# Fitting a nanobody to a DUF4878 domain

A lone phenylalanine sits among polar and acidic neighbors in a loop of the target, a DUF4878 domain-containing protein from a Poribacteria bacterium. That loop, nearby helices and several strands formed the site for a 123-residue nanobody.

Target sequence: MNMKSRYLLLLTLLVFACSNRNSPRAVSEDFIYNYYQRADQAAALLLSHGLAAQKLEDEIVRVSEVREPGQQFDEVPNMTYQPLGTEEDEAHVLFNYQLTIKISDTTTHTRKVVIQTEQINGRWKVVNFDEY

Starting nanobody: QVKLEESGGGSVQAGGSLRLSCAASGHTFRWYDMGWFRQVPGKEREGVARIERASGGTWYADSVRDRFTISQDNAKNTVYLQMNSLKLEDTAIYYCTLYYRVGPILLDDDNVWGQGTQVTVSS

Structure prediction before any mutation:
């Protein structure tokens, strides 16, 4: 067994170690990834509860009325995000992010979003989100 | 850059109908809304109708609701404005516009405009 195979084996084992995605920040980042960066409302819905889930369910219905079954978009938005700060109390953690959206080589937009998280039955969930 | 080409404008008697078309070409982001504004000389532009490409959701100004219908042909990147029961007040330059949308985010502060097409309604 050569030295390169040993490093690859060790790296593979470390990758299989569990990472804790059940935290307010991890859930908010997973929400940005699925909803904003991937435009995947169903995956975002799995992270959601309350008003956030209601908004996503309503959106999914509207999209299904105009989208062919099985149709997928090949292109995703070029979007990045930066944290702007957090606010928290005993029940909620709110995350503010700036989204940077690149439409073309010369056209870039920014938007601000707030993502509200709450622990529901031991799991952190997105309970609301807004753009401002 | 994205270009918008309007067609279908012209002159019509009051009570008549016209259908406007707007085709988008160029580097189009698949996530966008399209719509129509109109302008009477000496007045501010006003929104007429908008359609969300991904959902098919529509919006209409109160002054045209139930008379105008916006629709889309996504294969041709084209939107249509069917204008029925036209009134003298509908006389204006009609501008097609395109708004980029990223998920629920509408980028309405940097939209693309067409050159406009004249609609004239006479008695």
């Amino acid at each position: 067994m050569n030295m390169k195979s040993r490093y690859l084996l060790l790296l593979t084992l470390l990758v299989f170690a569990c990472s804790n995605r059940n935290s307010p920040r991890a859930v908010s980042e997973d929400f940005i990834y699925n909803y904003y960066q991937r435009a995947d409302q169903a995956a975002a819905l799995l992270l959601s509860h309350g008003l956030a889930a209601q908004k996503l369910e309503d959106e999914i219905v509207r999209v299904s009325e105009v989208r062919e079954p099985g149709q997928q978009f090949d292109e995703v938005p070029n979007m990045t995000y930066q944290p702007l700060g957090t606010e928290e109390d005993e029940a909620h953690v709110l995350f503010n992010y700036q989204l940077t959206i690149k439409i073309s080589d010369t056209t870039t937009h920014t938007r601000k979003v707030v993502i509200q998280t709450e622990q529901i039955n031991g799991r952190w969930k997105v309970v609301n989100f807004d753009e401002y | 850059q994205v270009k918008l080409e309007e067609s279908g404008g012209g002159s019509v008697q009051a009570g008549g109908s016209l259908r406007l078309s707007c085709a988008a070409s160029g580097h189009t982001f698949r996530w966008y809304d399209m719509g129509w504004f109109r302008q009477v000389p000496g007045k501010e532009r006003e929104g007429v109708a908008r359609i969300e490409r991904a959902s098919g959701g529509t919006w209409y100004a109160d002054s045209v609701r139930d008379r105008f219908t916006i629709s889309q042909d996504n294969a041709k990147n084209t939107v249509y404005l069917q204008m029925n029961s036209l009134k003298l007040e509908d006389t204006a330059i009609y501008y097609c516009t395109l708004y980029y949308r990223v998920g629920p985010i509408l980028l309405d502060d940097d939209n693309v405009w067409g050159q406009g097409t004249q609609v004239t309604v006479s008695s």

Every structure was a computer model, and gains or losses in binding were calculated, not measured. Numbering runs sequentially along each chain, without an antibody scheme. Each variant was built on, and compared with, the best design so far, called the current lead.

## The loop and the strand face

The first variant was R30S/I105V/D108F. The nanobody's R30, in CDR1, lay against target F73. In CDR3, I105 packed among target Y36, I101, R111 and E131, while D108 grazed R111. Predicted affinity was lower, and no reliable pose emerged. Shortening I105 may have loosened its packing, but the three mutations could not be separated.

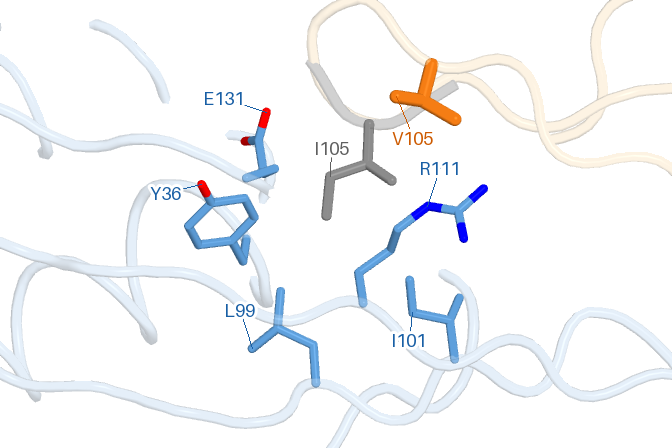
I105V near target Y36, I101, R111 and E131, with the old side chain gray, the new one orange and target residues blue. Only one of the repeated predictions is pictured each time, with dashes for its possible hydrogen bonds; the description keeps to bonds found in a majority of the models.

R30T/R53I/V102D replaced the arginine on F73, a CDR2 arginine that brushed target V66, and a CDR3 valine resting on target P77, M79 and I101. It came out lower in predicted affinity, with an uncertain pose. Putting a charge against that nonpolar patch was a plausible cause.

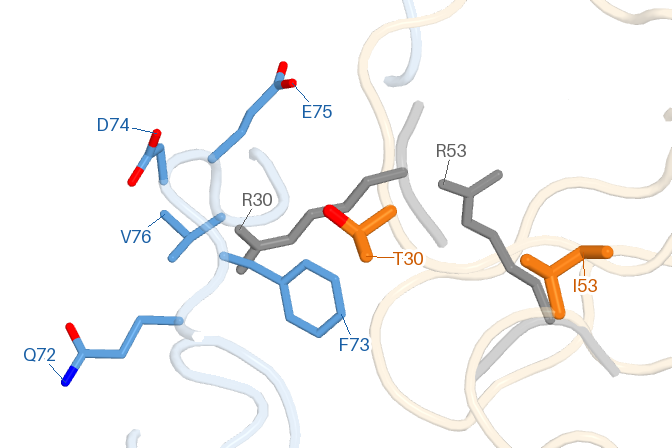
R30T and R53I, overlaid on the earlier pose, with target residues Q72 to V76.

In S55T/I105L/L107Q, the original S55 of CDR2 touched target R62, I105 lay between Y36 and the strands, and L107 covered target I101, I103 and H109. Predicted affinity fell, and the binder could not be placed with confidence. A reshaped side chain at 105 or a polar one at 107 could each have disturbed hydrophobic packing.

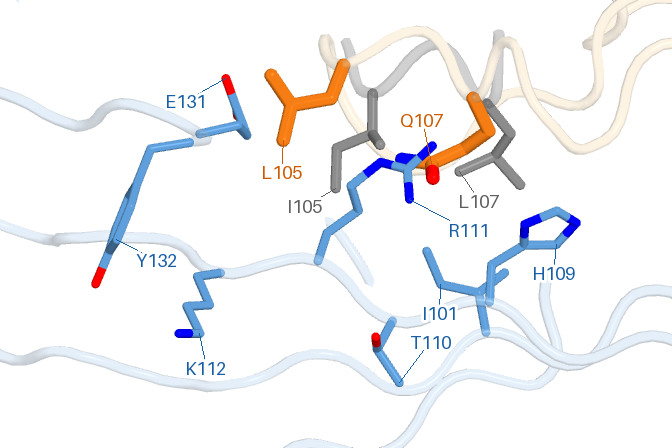
I105L and L107Q, overlaid on the earlier pose, near target I101, H109, R111 and E131.

R30S alone removed the long side chain lying on F73. Predicted affinity was essentially unchanged, and the starting design remained the lead. The serine only skimmed target E75, and I105 lost contact with E131. The arginine seemed dispensable, pointing suspicion in the first variant toward I105V or D108F.

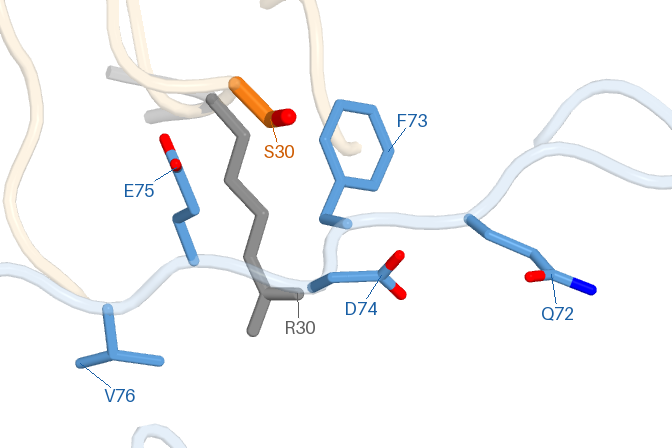
R30S beside target residues Q72 to V76.

L106Y altered a CDR3 leucine that hardly reached target R111. The result was lower predicted affinity and no dependable pose. So marginal a contact did not explain the loss; perhaps leucine helped shape CDR3.

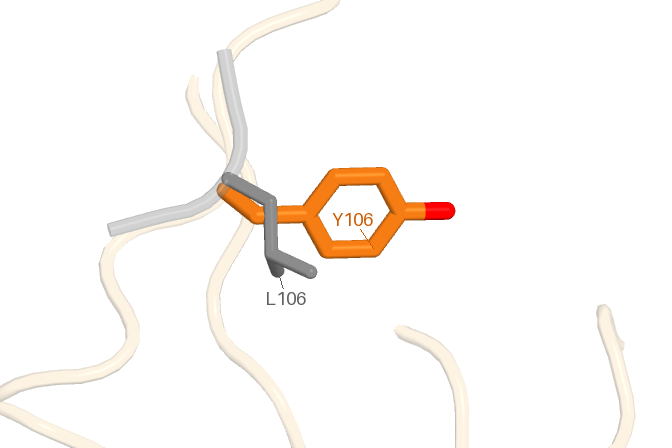
L106Y, with no target residue close enough to be drawn.

## Around the helical tyrosines

P104I replaced the CDR3 proline that sat on target Y35 and Y36. Predicted affinity was higher, and this variant became the current lead. I104 made a backbone hydrogen bond to Y35 and packed against Y35, F129 and D130. Unlike proline, isoleucine has a backbone NH and allows more backbone conformations, which, with its longer reach, may have improved the fit.

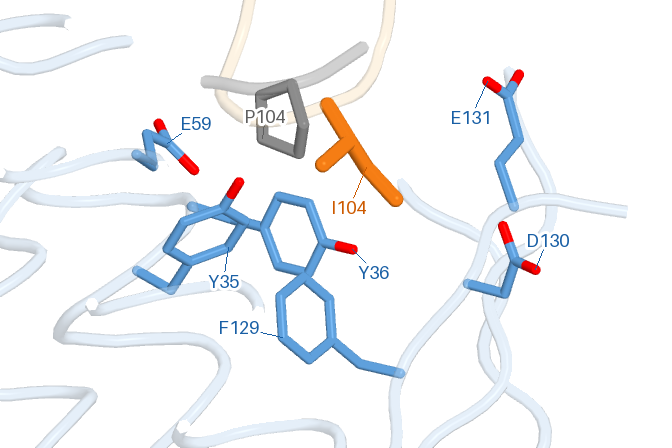
P104I among target Y35, Y36, E59, F129, D130 and E131.

F29Y added a hydroxyl to a CDR1 ring that, in this lead, only brushed target E75. Predicted affinity held about level, so the mutation was not kept. Y29 packed on E75 and P77, apparently to little net benefit.

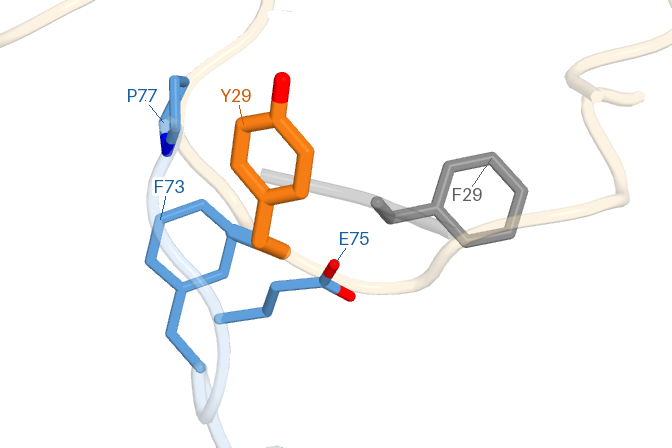
F29Y near target F73, E75 and P77, with the old binder overlaid on the new pose.

## Along the strands

R53K/V102W/D109A changed the arginine near V66, the valine on M79 and I101, and the CDR3 aspartate that formed a salt bridge with target R111. Predicted affinity was far lower, with no credible pose. Alanine could not keep the salt bridge and tryptophan may have been too bulky, though neither was tested alone.

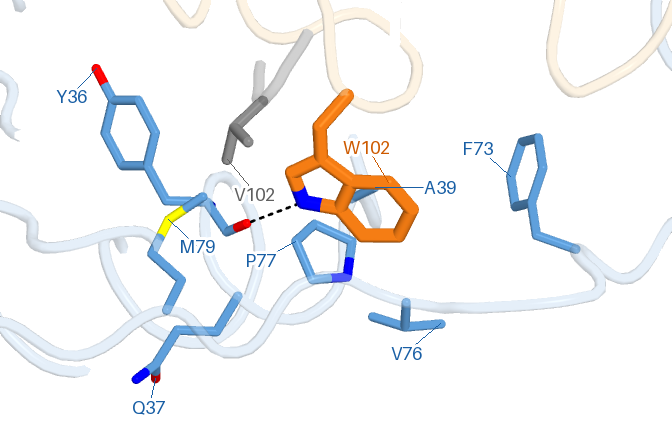
V102W near target Y36, F73, V76, P77 and M79.

V102M changed only the valine on M79 and I101. This too gave a far lower predicted affinity and an unresolved pose. Since methionine is also nonpolar, hydrophobicity was evidently not enough. The position seemed to need a compact, branched side chain, consistent with the aspartate and tryptophan variants.

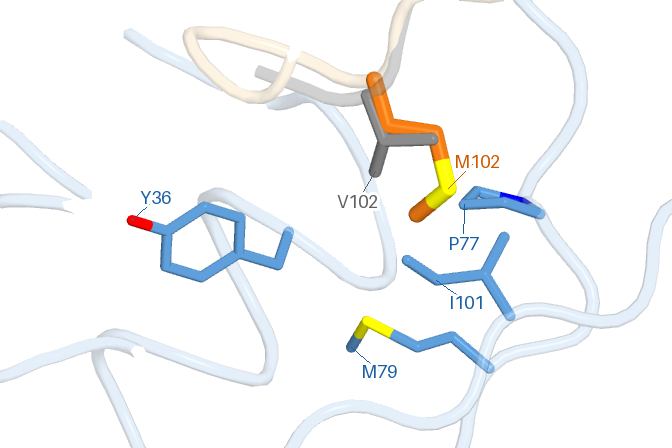
V102M with target Y36, P77, M79 and I101.

S55W/L106W/L107Y introduced three aromatic side chains. S55 had touched R62, L106 had grazed R111 and E131, and L107 had packed on target I101, I103, H109 and R111. Predicted affinity dropped steeply, and no trustworthy pose was found. Crowding at any of these positions was possible.

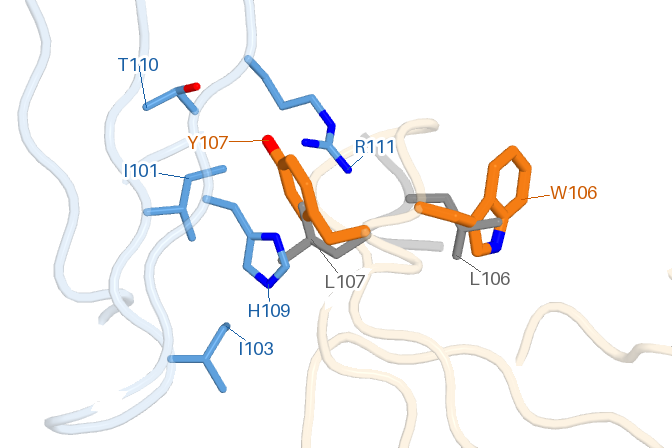
L107Y and L106W, overlaid on the earlier pose, near target I101, I103, H109 and R111.

L107H replaced that same leucine on the strand face by itself. The variant was far lower in predicted affinity and lacked a convincing pose. Histidine, like the glutamine and tyrosine tried earlier, brought polar atoms to a spot beside two target isoleucines, which probably suited an aliphatic side chain better.

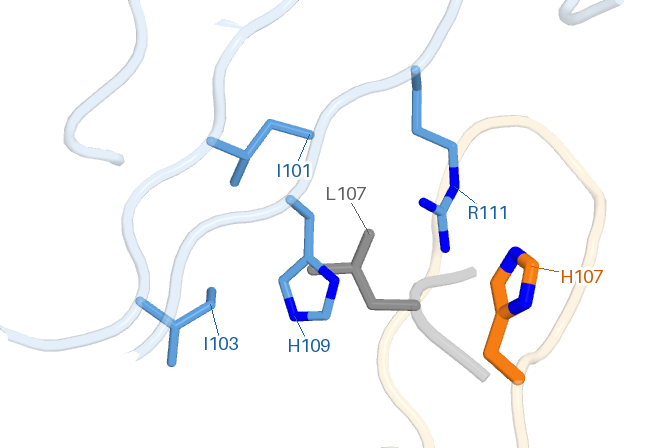
L107H, overlaid on the earlier pose, with target I101, I103, H109 and R111.

## The acidic loop and the neighboring helix

R30S was tried again on the P104I lead, where R30 made only glancing contact with E75. Predicted affinity stayed much the same, and the lead stood. S30 packed on target D74 and hydrogen-bonded to the E75 backbone, while the nanobody's W31 gained contacts with V66 and D74. However, I104 lost its packing on Y35, possibly offsetting those gains.

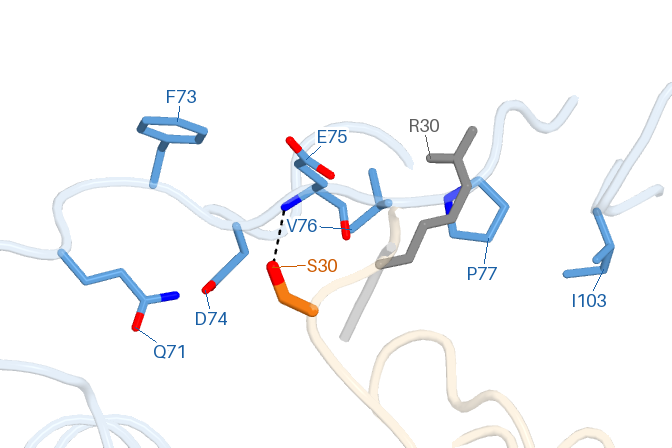
R30S near target F73, D74, E75 and P77.

S55M lengthened the CDR2 residue that touched R62. Predicted affinity went down. The methionine packed on target E59 instead, apparently a poor exchange in this setting.

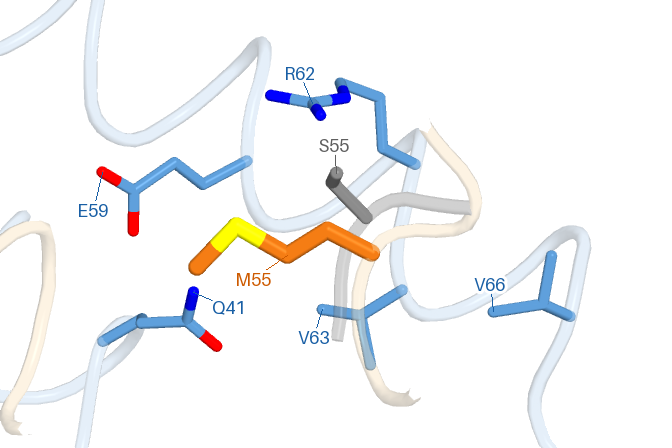
S55M near target E59, R62, V63 and V66.

F29Y/R53I/S55M combined mutations at residues that had brushed E75, brushed V66 and packed on R62, respectively. Predicted affinity was far higher, making this the current lead. Y29 lay along target E75, V76 and P77, M55 reached both E59 and R62, and I53 still barely met V66. The nanobody's E52 gained a salt bridge with R62, and I104 added packing on E131.

Alone, F29Y had been neutral and S55M unfavorable, while R53I was never isolated, so no single mutation could take the credit. Removing a positive charge near R62 may have helped CDR2 settle against the helix.

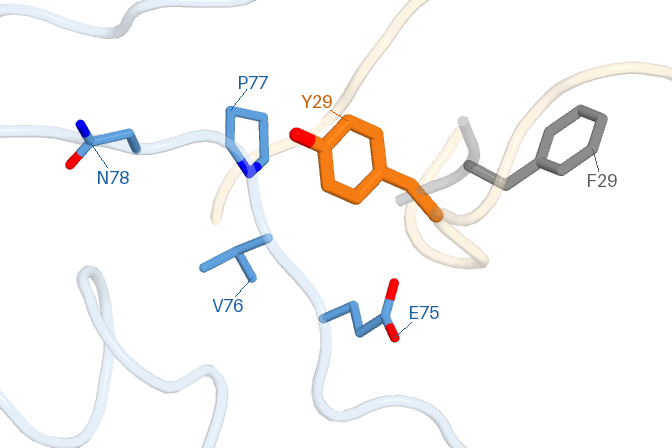
F29Y beside target E75, V76, P77 and N78.

R30S was then made on this lead, in which R30 again rested on F73. Predicted affinity rose, and the mutation was carried forward. S30 packed on F73 and E75 and hydrogen-bonded to the backbone of D74 and E75. Y29 gained a hydrogen bond to the backbone of target I103, and I104 packed on Y36, although D109 lost a hydrogen bond to target H109. A small polar residue probably let the two loops lie close, but its two neutral results suggested that the benefit depended on the surrounding mutations.

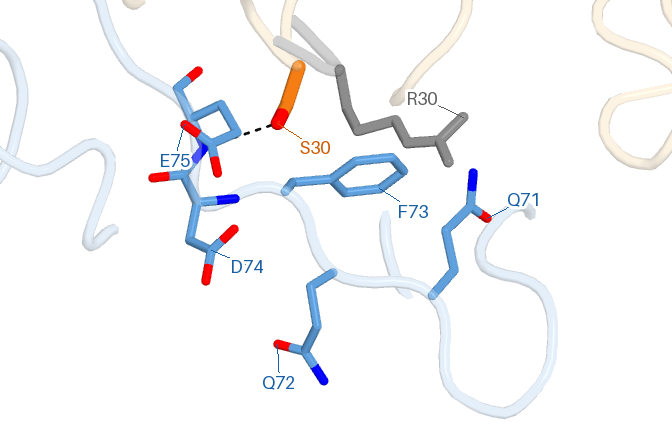
R30S alongside target residues Q71 to E75.

## The histidine at the strand edge

D110L replaced a CDR3 aspartate that packed on target H109 and hydrogen-bonded to it. Predicted affinity was far lower. L110 packed on target I103 and H109, and D109 took over a hydrogen bond to the histidine. Elsewhere, Y29 lost its packing on I103, S30 its bond to D74, and I104 its contact with Y36. Leucine could not supply the aspartate's polar interaction and may have shifted the whole interface.

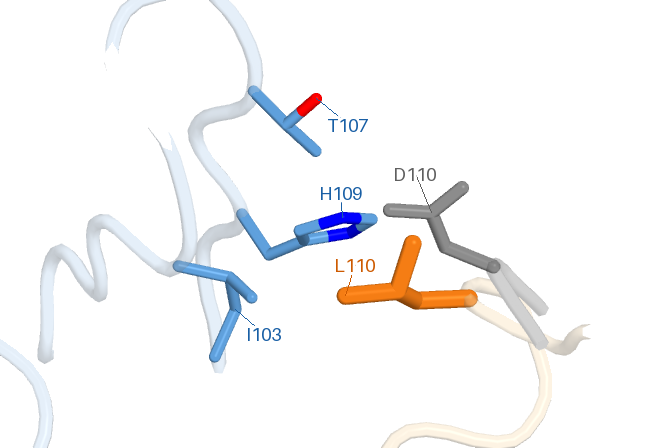
D110L with target I103, T107 and H109.

## What the site favors

The best design overall carried F29Y/R30S/R53I/S55M/P104I. Its predicted affinity was far higher than that of the starting nanobody, and its interface was modelled with confidence.

Final nanobody: QVKLEESGGGSVQAGGSLRLSCAASGHTYSWYDMGWFRQVPGKEREGVARIEIAMGGTWYADSVRDRFTISQDNAKNTVYLQMNSLKLEDTAIYYCTLYYRVGIILLDDDNVWGQGTQVTVSS

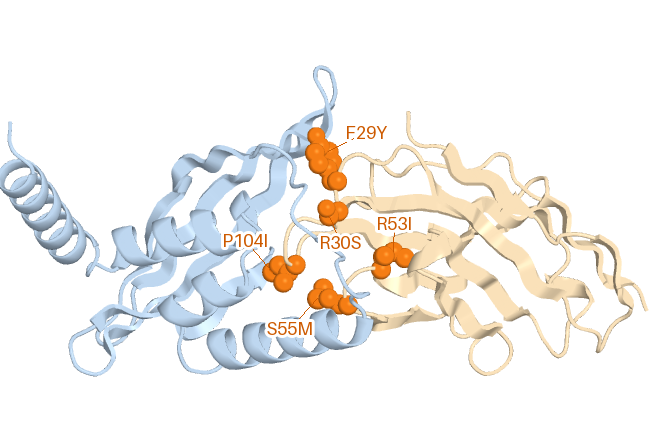
The whole final complex, with the target pale blue, the nanobody pale orange and side chains that differ from the start as orange spheres.

The predictions favored an aliphatic CDR3 core: compact valine at 102 against target Y36, P77 and I101, isoleucine at 104 by Y35 and F129, and leucine at 107 over I101 and I103. I105 lay between Y36 and the strands, though it was never changed alone. Beside this core, the nanobody's D109 paired with target R111 and its D110 with H109.

At the acidic loop, the preferred design used tyrosine at 29 along P77, serine at 30 to bond with the backbone, and the unchanged W31 against F73. At the helix, E52 paired with target R62, with methionine at 55 and isoleucine at 53 favored only as part of a combination.

The predictions argued against longer or charged residues at 102, aromatics at 106, polar or aromatic residues at 107, and trading the aspartate at 110 for a hydrophobic side chain.